# Shaping a minibinder against a DUF6957 family protein

The starting design is a 94-residue helical minibinder that rests its first two helices against strands and loops of a DUF6957 family protein from Pseudomonadaceae. All structures and binding effects here are computed, and none has been measured.

Target sequence: MSEDQARVIYRDSGVESMAIVRDWFVIPNDFDEWEWPPVPDYSLVKPFKLFCGEILEDRKQRDLGEVYITSYLRFFVNNNSFITANTTYLLVGEGGIVKNYNAVIEETLVDQILKFD

Starting binder sequence: PSLNSLAFQIFQLIARNKGFSREERRDLYRAVFRAMSATSPGASDGEARAEALLEVLEAMREARPDDPEVQEKLREIRAEVREVLARIRAERAQ

Here is the predicted structure of the unmutated complex.
């Protein structure tokens, strides 16, 4: 989505934990054994995380650093909202999907995630 | 440190260096992800990834020669990647 669209949603939404991010990449991530607490129920989350190259706004005003990798995906809405158990990330501009090989990134993967719910 | 942790340090360095344009930062992030996905016939995945990361680090060094803090951090990361690469090659020679 555009930055202006994201800022309207961010301003008007009552969602407590919301962020606006740019330069984002969806990362396939088979649950990492080094992440504690234990991985949540597979029926509630999907094995994807979001790499955030730039955080434009964070309603919780967290100190996430220069770049950030989120917790696991619960819902990917309208191909522009990455929702975790904790936060809704509004996705500004173009992004990508990290793959295990040098393949062209396609939005079809994201649509498949959403249809699974 | 693992190649994954070194790649994350490279991401942080790209983001912290305000001299890169937004387009340059995105291209560099993409280059790091491509490097971490690298494979090569006749080499292990770790070897291919380490060599690809060294190429990204060299491109960053050439792009910002006048920033001493960036150059120092690039030298540190490069040395660590070379150490990982040397270890992988030593293991394959056995």
């Amino acid at each position: 989505m555009s930055e202006d669209q994201a800022r309207v949603i961010y301003r008007d939404s009552g969602v407590e934990s919301m962020a606006i991010v740019r330069d984002w990449f969806v990362i396939p991530n088979d649950f990492d054994e080094w992440e504690w607490p234990p991985v949540p129920d597979y029926s509630l989350v999907k094995p994807f995380k979001l790499f955030c190259g730039e955080i434009l706004e964070d309603r919780k005003q967290r100190d996430l650093g220069e770049v950030y990798i989120t917790s696991y995906l619960r819902f990917f809405v309208n191909n522009n909202s990455f929702i975790t158990a904790n936060t809704t990330y509004l996705l500004v501009g173009e992004g990508g999907i990290v793959k295990n090989y040098n393949a062209v990134i396609e939005e079809t993967l994201v649509d498949q995630i959403l249809k699974f719910d | 440190p693992s190649l994954n942790s070194l790649a994350f340090q490279i991401f942080q360095l790209i983001a912290r260096n305000k001299g890169f344009s937004r387009e340059e930062r995105r291209d560099l992030y993409r280059a790091v992800f491509r490097a971490m996905s690298a494979t090569s016939p006749g080499a292990s995945d770790g070897e291919a990834r380490a060599e690809a990361l060294l190429e990204v680090l060299e491109a960053m060094r050439e792009a910002r020669p006048d920033d001493p803090e960036v150059q120092e951090k690039l030298r540190e990361i490069r040395a660590e990647v070379r150490e990982v690469l040397a270890r992988i090659r030593a293991e394959r020679a056995q």

From binder helix 1, F8 meets the target's V67 and I69, F11 meets its F51, and A15 its E66. From helix 2, Y29 and F33 cover a largely hydrophobic patch that includes the target's F25 and F51, with Y29 also hydrogen bonding to the backbone of target G53. Binder R26 forms a salt bridge with target D23, and binder R22 lies near the target's own R22. Every change below is made in the binder, on the best design so far.

## Helix 2 and the target's strands

What does F33L do, given that the phenylalanine lies against the target's F25, F51 and V98? The mutant ranks better and becomes the best design so far. Leucine keeps those partners and adds target I27, so a branched side chain may fit this hollow better than a flat ring. Elsewhere, binder F11 gains target V67, binder R26 gains target F25 and a salt bridge to E94, and binder Y29 loses its hydrogen bond to G53.

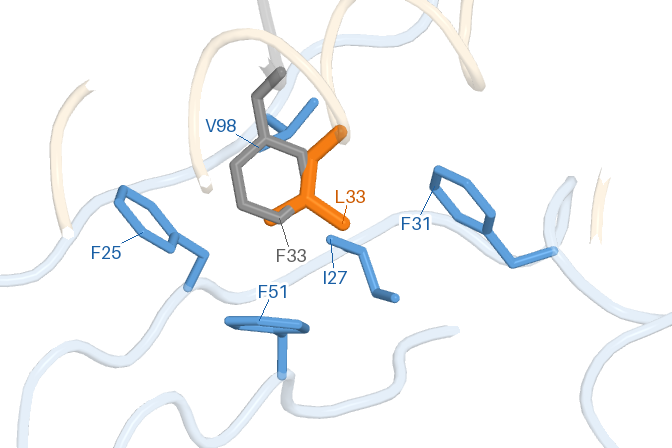
F33L beside target F25, I27, F31, F51 and V98, with the old side chain in gray, the new one in orange and target residues in blue. In every panel, a dashed line is a polar contact in that particular model; the text counts only contacts that most of the models share.

How does Y29F fare, taking the hydroxyl off a ring that touches the target's F51, G53 and V67? Predicted affinity is far lower, and the binder has no reliable placement. The hydroxyl seems to matter, although the contacts do not show why, since the hydrogen bond to G53 is already absent.

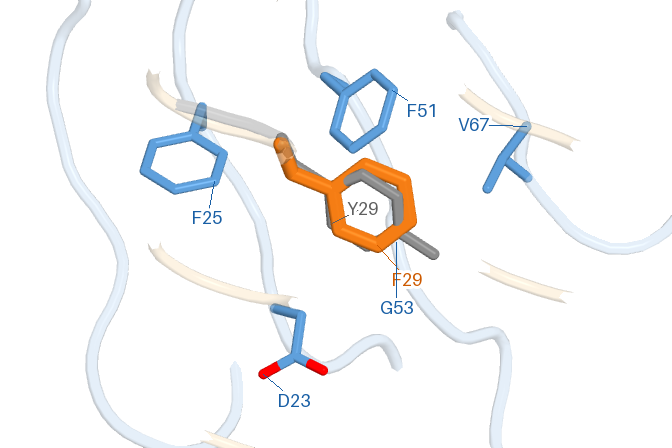
Y29F, overlaid on the earlier pose, near target D23, F25, F51, G53 and V67.

What follows from A15L+Y29W+L33N? Binder A15 touches target E66, Y29 lies on F51, G53 and V67, and L33 sits among F25, I27, F51 and V98. The mutant ranks far worse, with no trustworthy pose. A bulkier ring at 29 or a polar amide among hydrophobic partners could be responsible, but the changes cannot be separated.

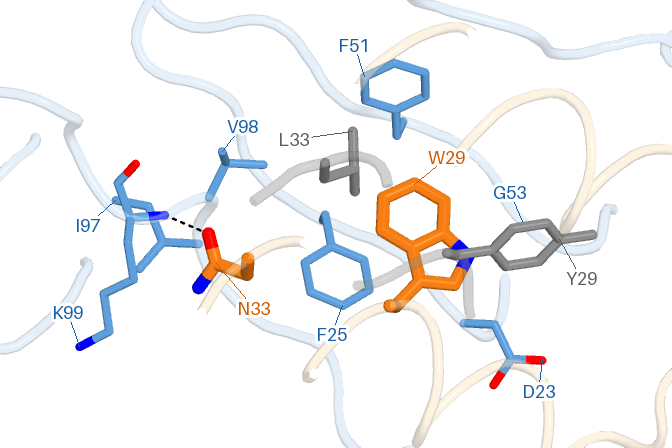
Y29W and L33N near target D23, F25, F51, G53, I97, V98 and K99.

Binder R22 sits against the target's R22, positive charge beside positive charge, so what is the effect of R22Y? It is computed to be strongly unfavorable, and the complex becomes uncertain. The acidic target residues D23 and E54 are also nearby, and the arginine may gain more from them than it loses to repulsion.

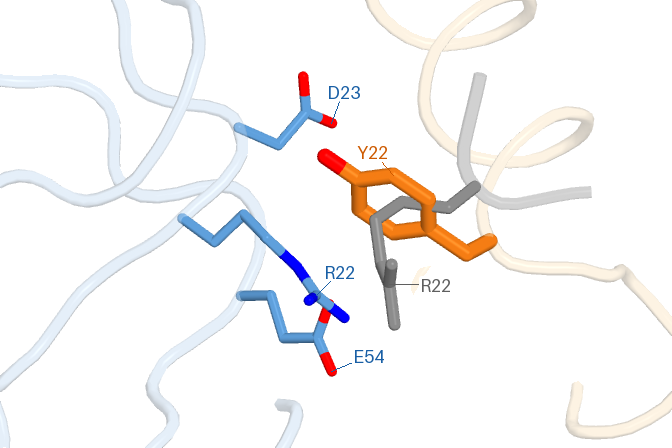
R22Y beside target R22, D23 and E54.

## Helix 1 and the target's acidic, aromatic loop

How does A7L+Q12Y+P41H compare? Binder A7 touches target W34, Q12 grazes target E66, and P41 has no lasting partner. Predicted affinity is about the same, and the changes are not kept. The binder adopts a different pose, with L7 on target V98, Y12 on target V67 and H41 still free. The larger side chains apparently trade one arrangement for another of similar merit.

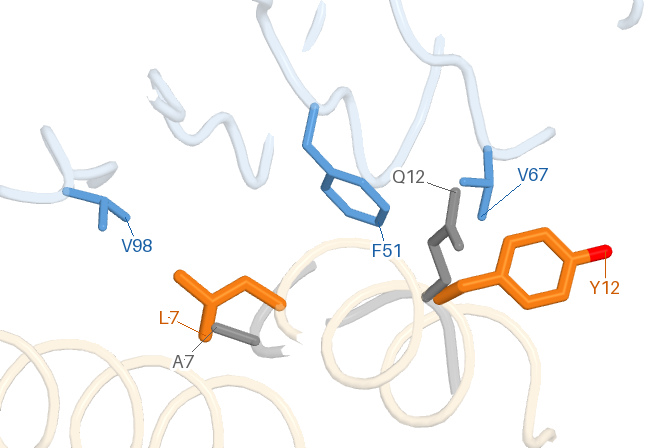
A7L and Q12Y near target F51, V67 and V98, with the old binder overlaid on the new pose.

Binder N4 hydrogen bonds to target E33 and rests against E33 and W34. What does N4H make of that site? It comes out ahead in the prediction and joins F33L in the best design so far. Histidine keeps the same contacts, while binder R26 loses touch with target F25. The contacts alone do not explain the gain, though a polar ring may suit the neighboring tryptophan while still bonding to the glutamate.

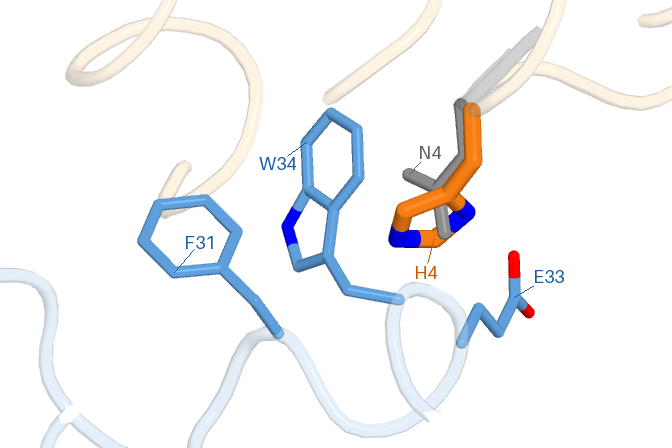
N4H beside target F31, E33 and W34.

What about H4K+R26N+R30I? Binder H4 engages target E33 and W34, R26 touches E94 and forms a salt bridge with D23, and R30 leans on F25. This mutant ranks worse. K4 moves to target W36 without the hydrogen bond, N26 touches D23 and F25 without the salt bridge, and I30 stays on F25. Binder L33 also loses target F25 and I27, and binder D45 approaches the like-charged target D32. Both polar and hydrophobic contacts seem to suffer, with no single change clearly at fault.

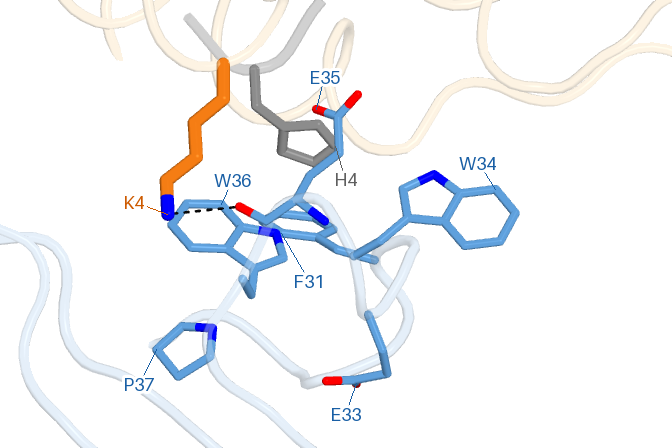
H4K near target F31, E33, W34, E35, W36 and P37.

Where does R30M+M36Y+S37N land, when binder R30 touches target F25, M36 touches F31 and W34, and S37 touches F31? It falls behind in the prediction. M30 and Y36 keep their predecessors' partners, while N37 leaves target F31 and hydrogen bonds to the backbone of K99. The contacts offer no clear cause, but a new hydrogen bond evidently does not guarantee a better design.

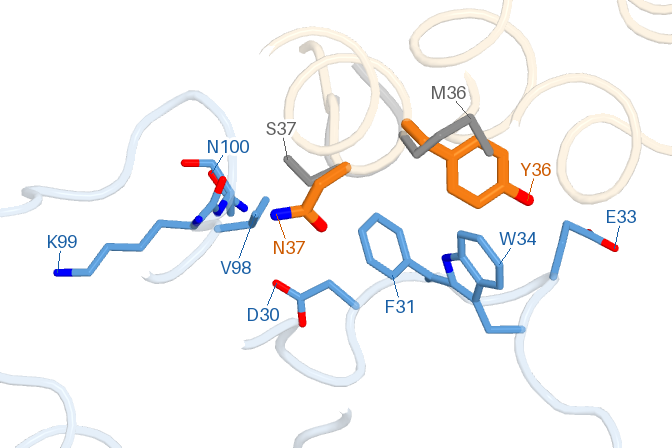
S37N and M36Y near target D30, F31, E33, W34, V98, K99 and N100.

## The hydrophobic patch and its borders

With Y29H, a smaller and more polar ring replaces the tyrosine on the target's F51, G53 and V67. How does it rank? Far worse, and the model cannot place the binder with confidence. Histidine offers both a ring and hydrogen bonding, but probably lacks the reach and shape of tyrosine.

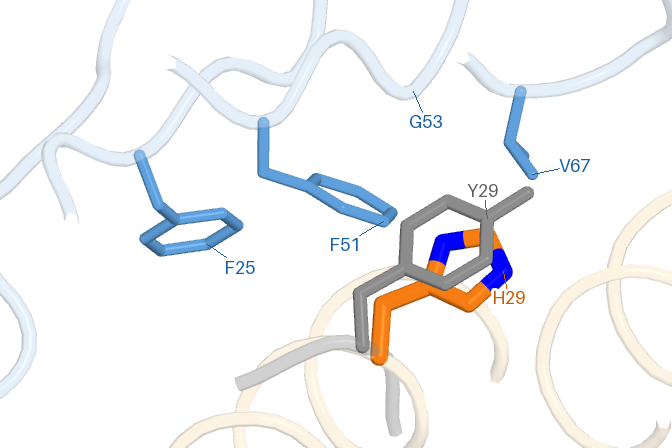
Y29H, overlaid on the earlier pose, near target F25, F51, G53 and V67.

What happens when L33G removes the side chain lying among the target's F25, I27, F51 and V98? Predicted affinity drops sharply, and no dependable pose remains. Glycine would leave the hollow empty and may also loosen the helix. Going smaller than phenylalanine seems to help only while enough side chain remains to fill the space.

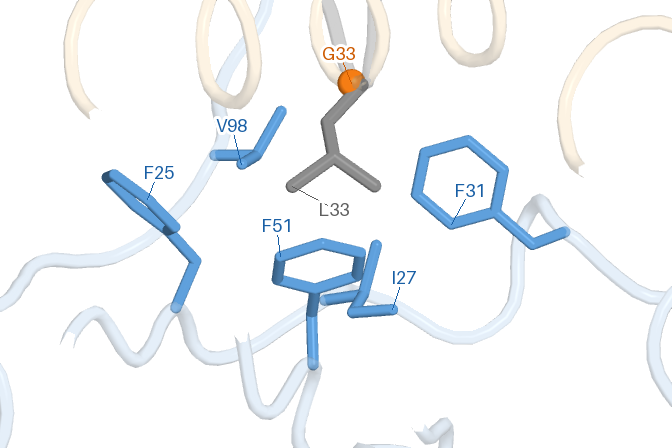
L33G, overlaid on the earlier pose, near target F25, I27, F31, F51 and V98.

How does F11W+R22Q+R26K perform? Binder F11 touches the target's W34, F51 and V67. Binder R22, still beside the target's R22, now forms salt bridges with D23 and E54, and R26 bridges to D23 and touches E94. The combination is computed to be highly unfavorable, leaving the binding mode unresolved. Tryptophan may crowd its site, glutamine cannot form salt bridges, and lysine keeps the charge with a different geometry. Any of these could contribute.

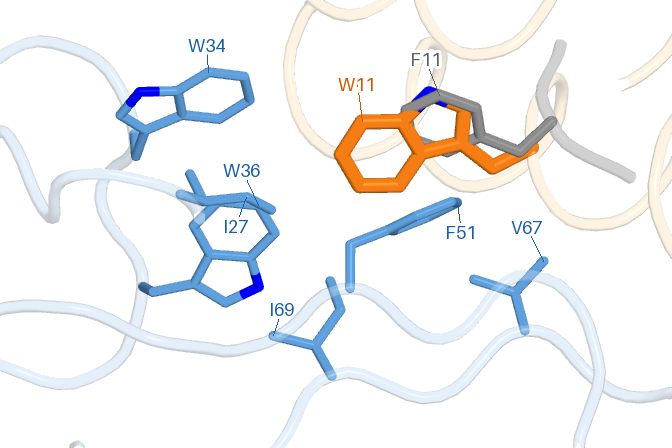
F11W near target I27, W34, W36, F51, V67 and I69.

What is the result of L33M+R34I+S37N? Binder L33 contacts target F25, I27, F51 and V98, R34 brushes V98 and K99, and S37 rests on F31. The mutant comes out far behind in the prediction. As the pose shifts, M33 keeps all of leucine's partners except I27, I34 meets target Y101, and N37 only skims K99, N100 and Y101. Binder R30 also loses target F25. Looser packing on the patch is one possible cause, and S37N has now appeared in two poorer mutants, though never alone.

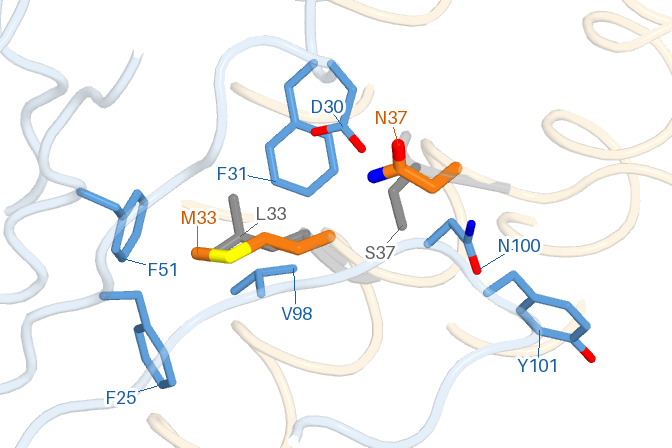
L33M and S37N near target F25, D30, F31, F51, V98, N100 and Y101.

Binder R34 makes only glancing contact with the target's V98 and K99, so what does R34W change? The ranking is essentially unchanged, and the best design so far keeps its arginine. Tryptophan does settle against target K99 and Y101, but added contact at this rim appears to be worth little.

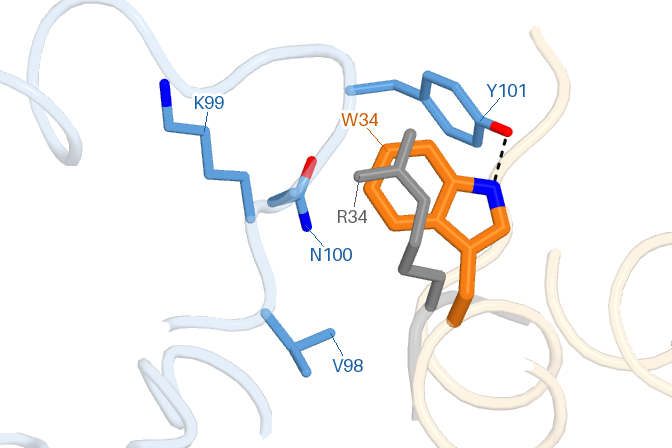
R34W beside target V98, K99, N100 and Y101.

And Y29D, which puts an acid where tyrosine covers the target's F51, G53 and V67? It ranks far worse, without a convincing pose. A short, charged side chain is probably a poor match for this largely nonpolar surface. Together with the phenylalanine and histidine mutants, this suggests that the site needs both the ring and the hydroxyl of tyrosine.

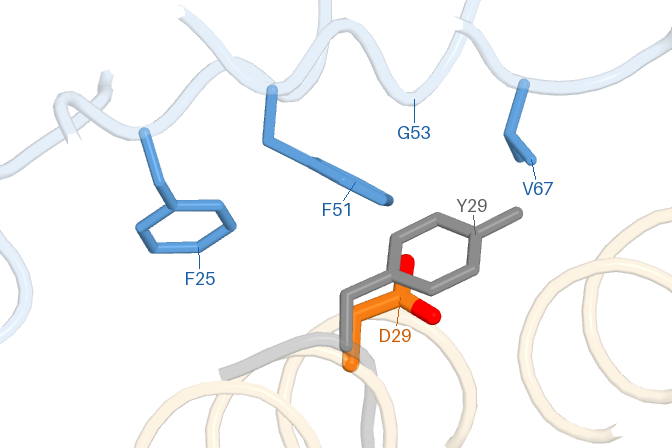
Y29D, overlaid on the earlier pose, near target F25, F51, G53 and V67.

How does F8L+F11W+R26T turn out? Binder F8 lies on target V67, F11 on W34, F51 and V67, and R26 touches E94 while pairing with D23. Predicted affinity is much lower, and the binder's position is uncertain. Both mutants containing F11W rank far worse, but both also replace R26, so crowding at 11 cannot be told apart from a disturbed salt bridge. F8L may contribute too.

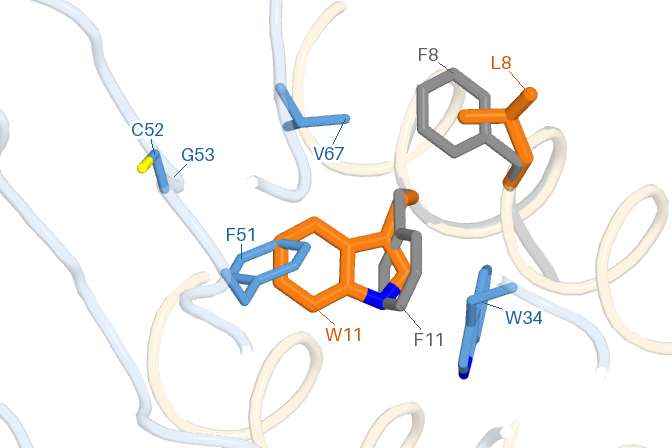
F11W and F8L, overlaid on the earlier pose, near target W34, F51, C52, G53 and V67.

What comes of F11L+R34E+S37A? Binder F11 touches target W34, F51 and V67, R34 grazes V98 and K99, and S37 touches F31. The combination is computed to be favorable, and all three changes enter the best design so far. L11 touches only target F51, E34 brushes V98 and Y101, and A37 lightly meets V98, K99, N100 and Y101. Leucine may fit more easily, glutamate removes a positive charge near target K99, and alanine favors a helix, but none is tested alone.

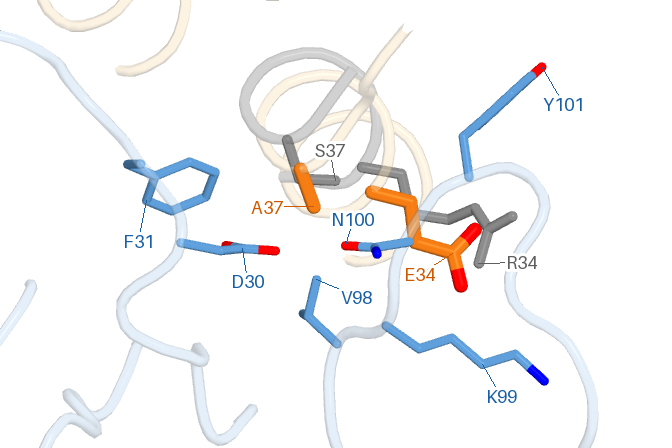
S37A and R34E near target D30, F31, V98, K99, N100 and Y101.

## Helix 2, the following loop and helix 4

What does D27S do at a helix 2 position with no persistent target contact? The mutant comes out level in the prediction and is not kept. Serine finds no partner either. Binder R30 gains a hydrogen bond to the backbone of target I97, apparently to little effect.

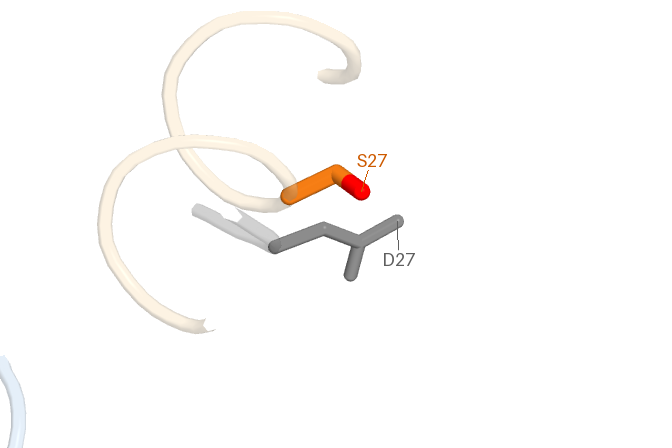
D27S, with no target residue close enough to draw.

In the loop after helix 2, binder S40 has no regular partner on the target. How does S40A rank? It ranks about the same, so the serine stays. Alanine also remains unengaged, which suggests that this hydroxyl adds little to the interface.

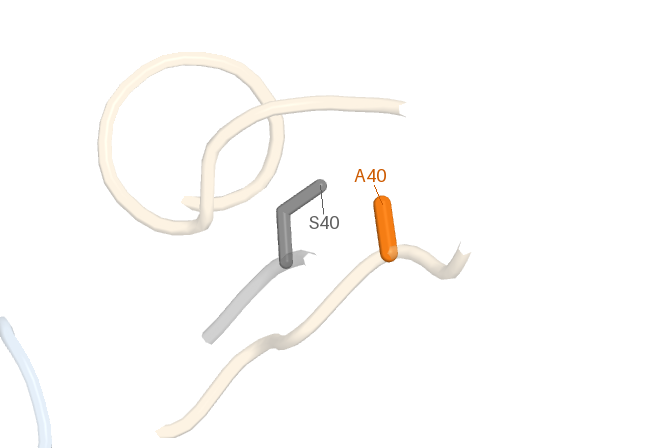
S40A, with no target residue near enough to show.

What about R92A, which removes a charge from helix 4, where the arginine makes no sustained contact with the target? Predicted affinity hardly moves, and the change is left out. Alanine makes no lasting contact either, so the position is probably too remote to matter.

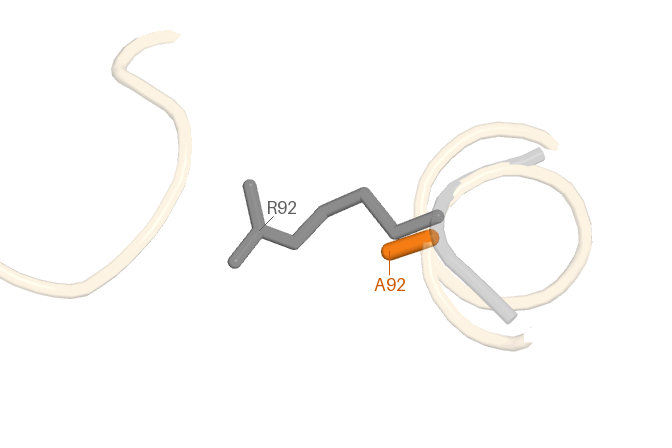
R92A, with the old binder overlaid on the new pose and no target residue close enough to draw.

## What the target wants from a binder

The best design overall carries N4H+F11L+F33L+R34E+S37A. It ranks far better than the start, and its interface is predicted with confidence.

Final binder sequence: PSLHSLAFQILQLIARNKGFSREERRDLYRAVLEAMAATSPGASDGEARAEALLEVLEAMREARPDDPEVQEKLREIRAEVREVLARIRAERAQ

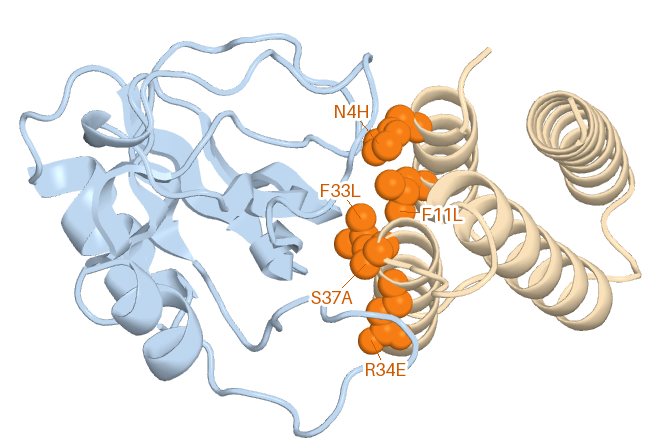
The final complex, with the target in pale blue, the binder in pale orange and side chains that differ from the start as orange spheres.

At the center, the predictions favor tyrosine at binder position 29, spanning the target's D23, F25, F51, G53 and V67, and leucine at 33, among F25, I27, F51 and V98. Binder F8 on target V67 and I69, L11 on F51, and R30 on F25 extend this patch, though their individual worth is not isolated.

Around it, the predictions favor arginine at binder position 22, beside the target's acidic D23, and are consistent with keeping R26 for its salt bridge to the same residue. They prefer histidine to asparagine at 4, which in the final complex touches target E33 and hydrogen bonds to W36. Binder S2 also hydrogen bonds to target E35, and binder R16 forms a salt bridge with target E66. Glutamate at 34 and alanine at 37 are favored as a set with L11.

The predictions argue against replacing binder Y29, even with phenylalanine, against emptying position 33, and against tyrosine at 22. Tryptophan at 11, asparagine at 37 and replacements of R26 warrant caution, though they appear only in combinations. Extra bulk at 34 and the trims at 27, 40 and 92 bring no predicted benefit.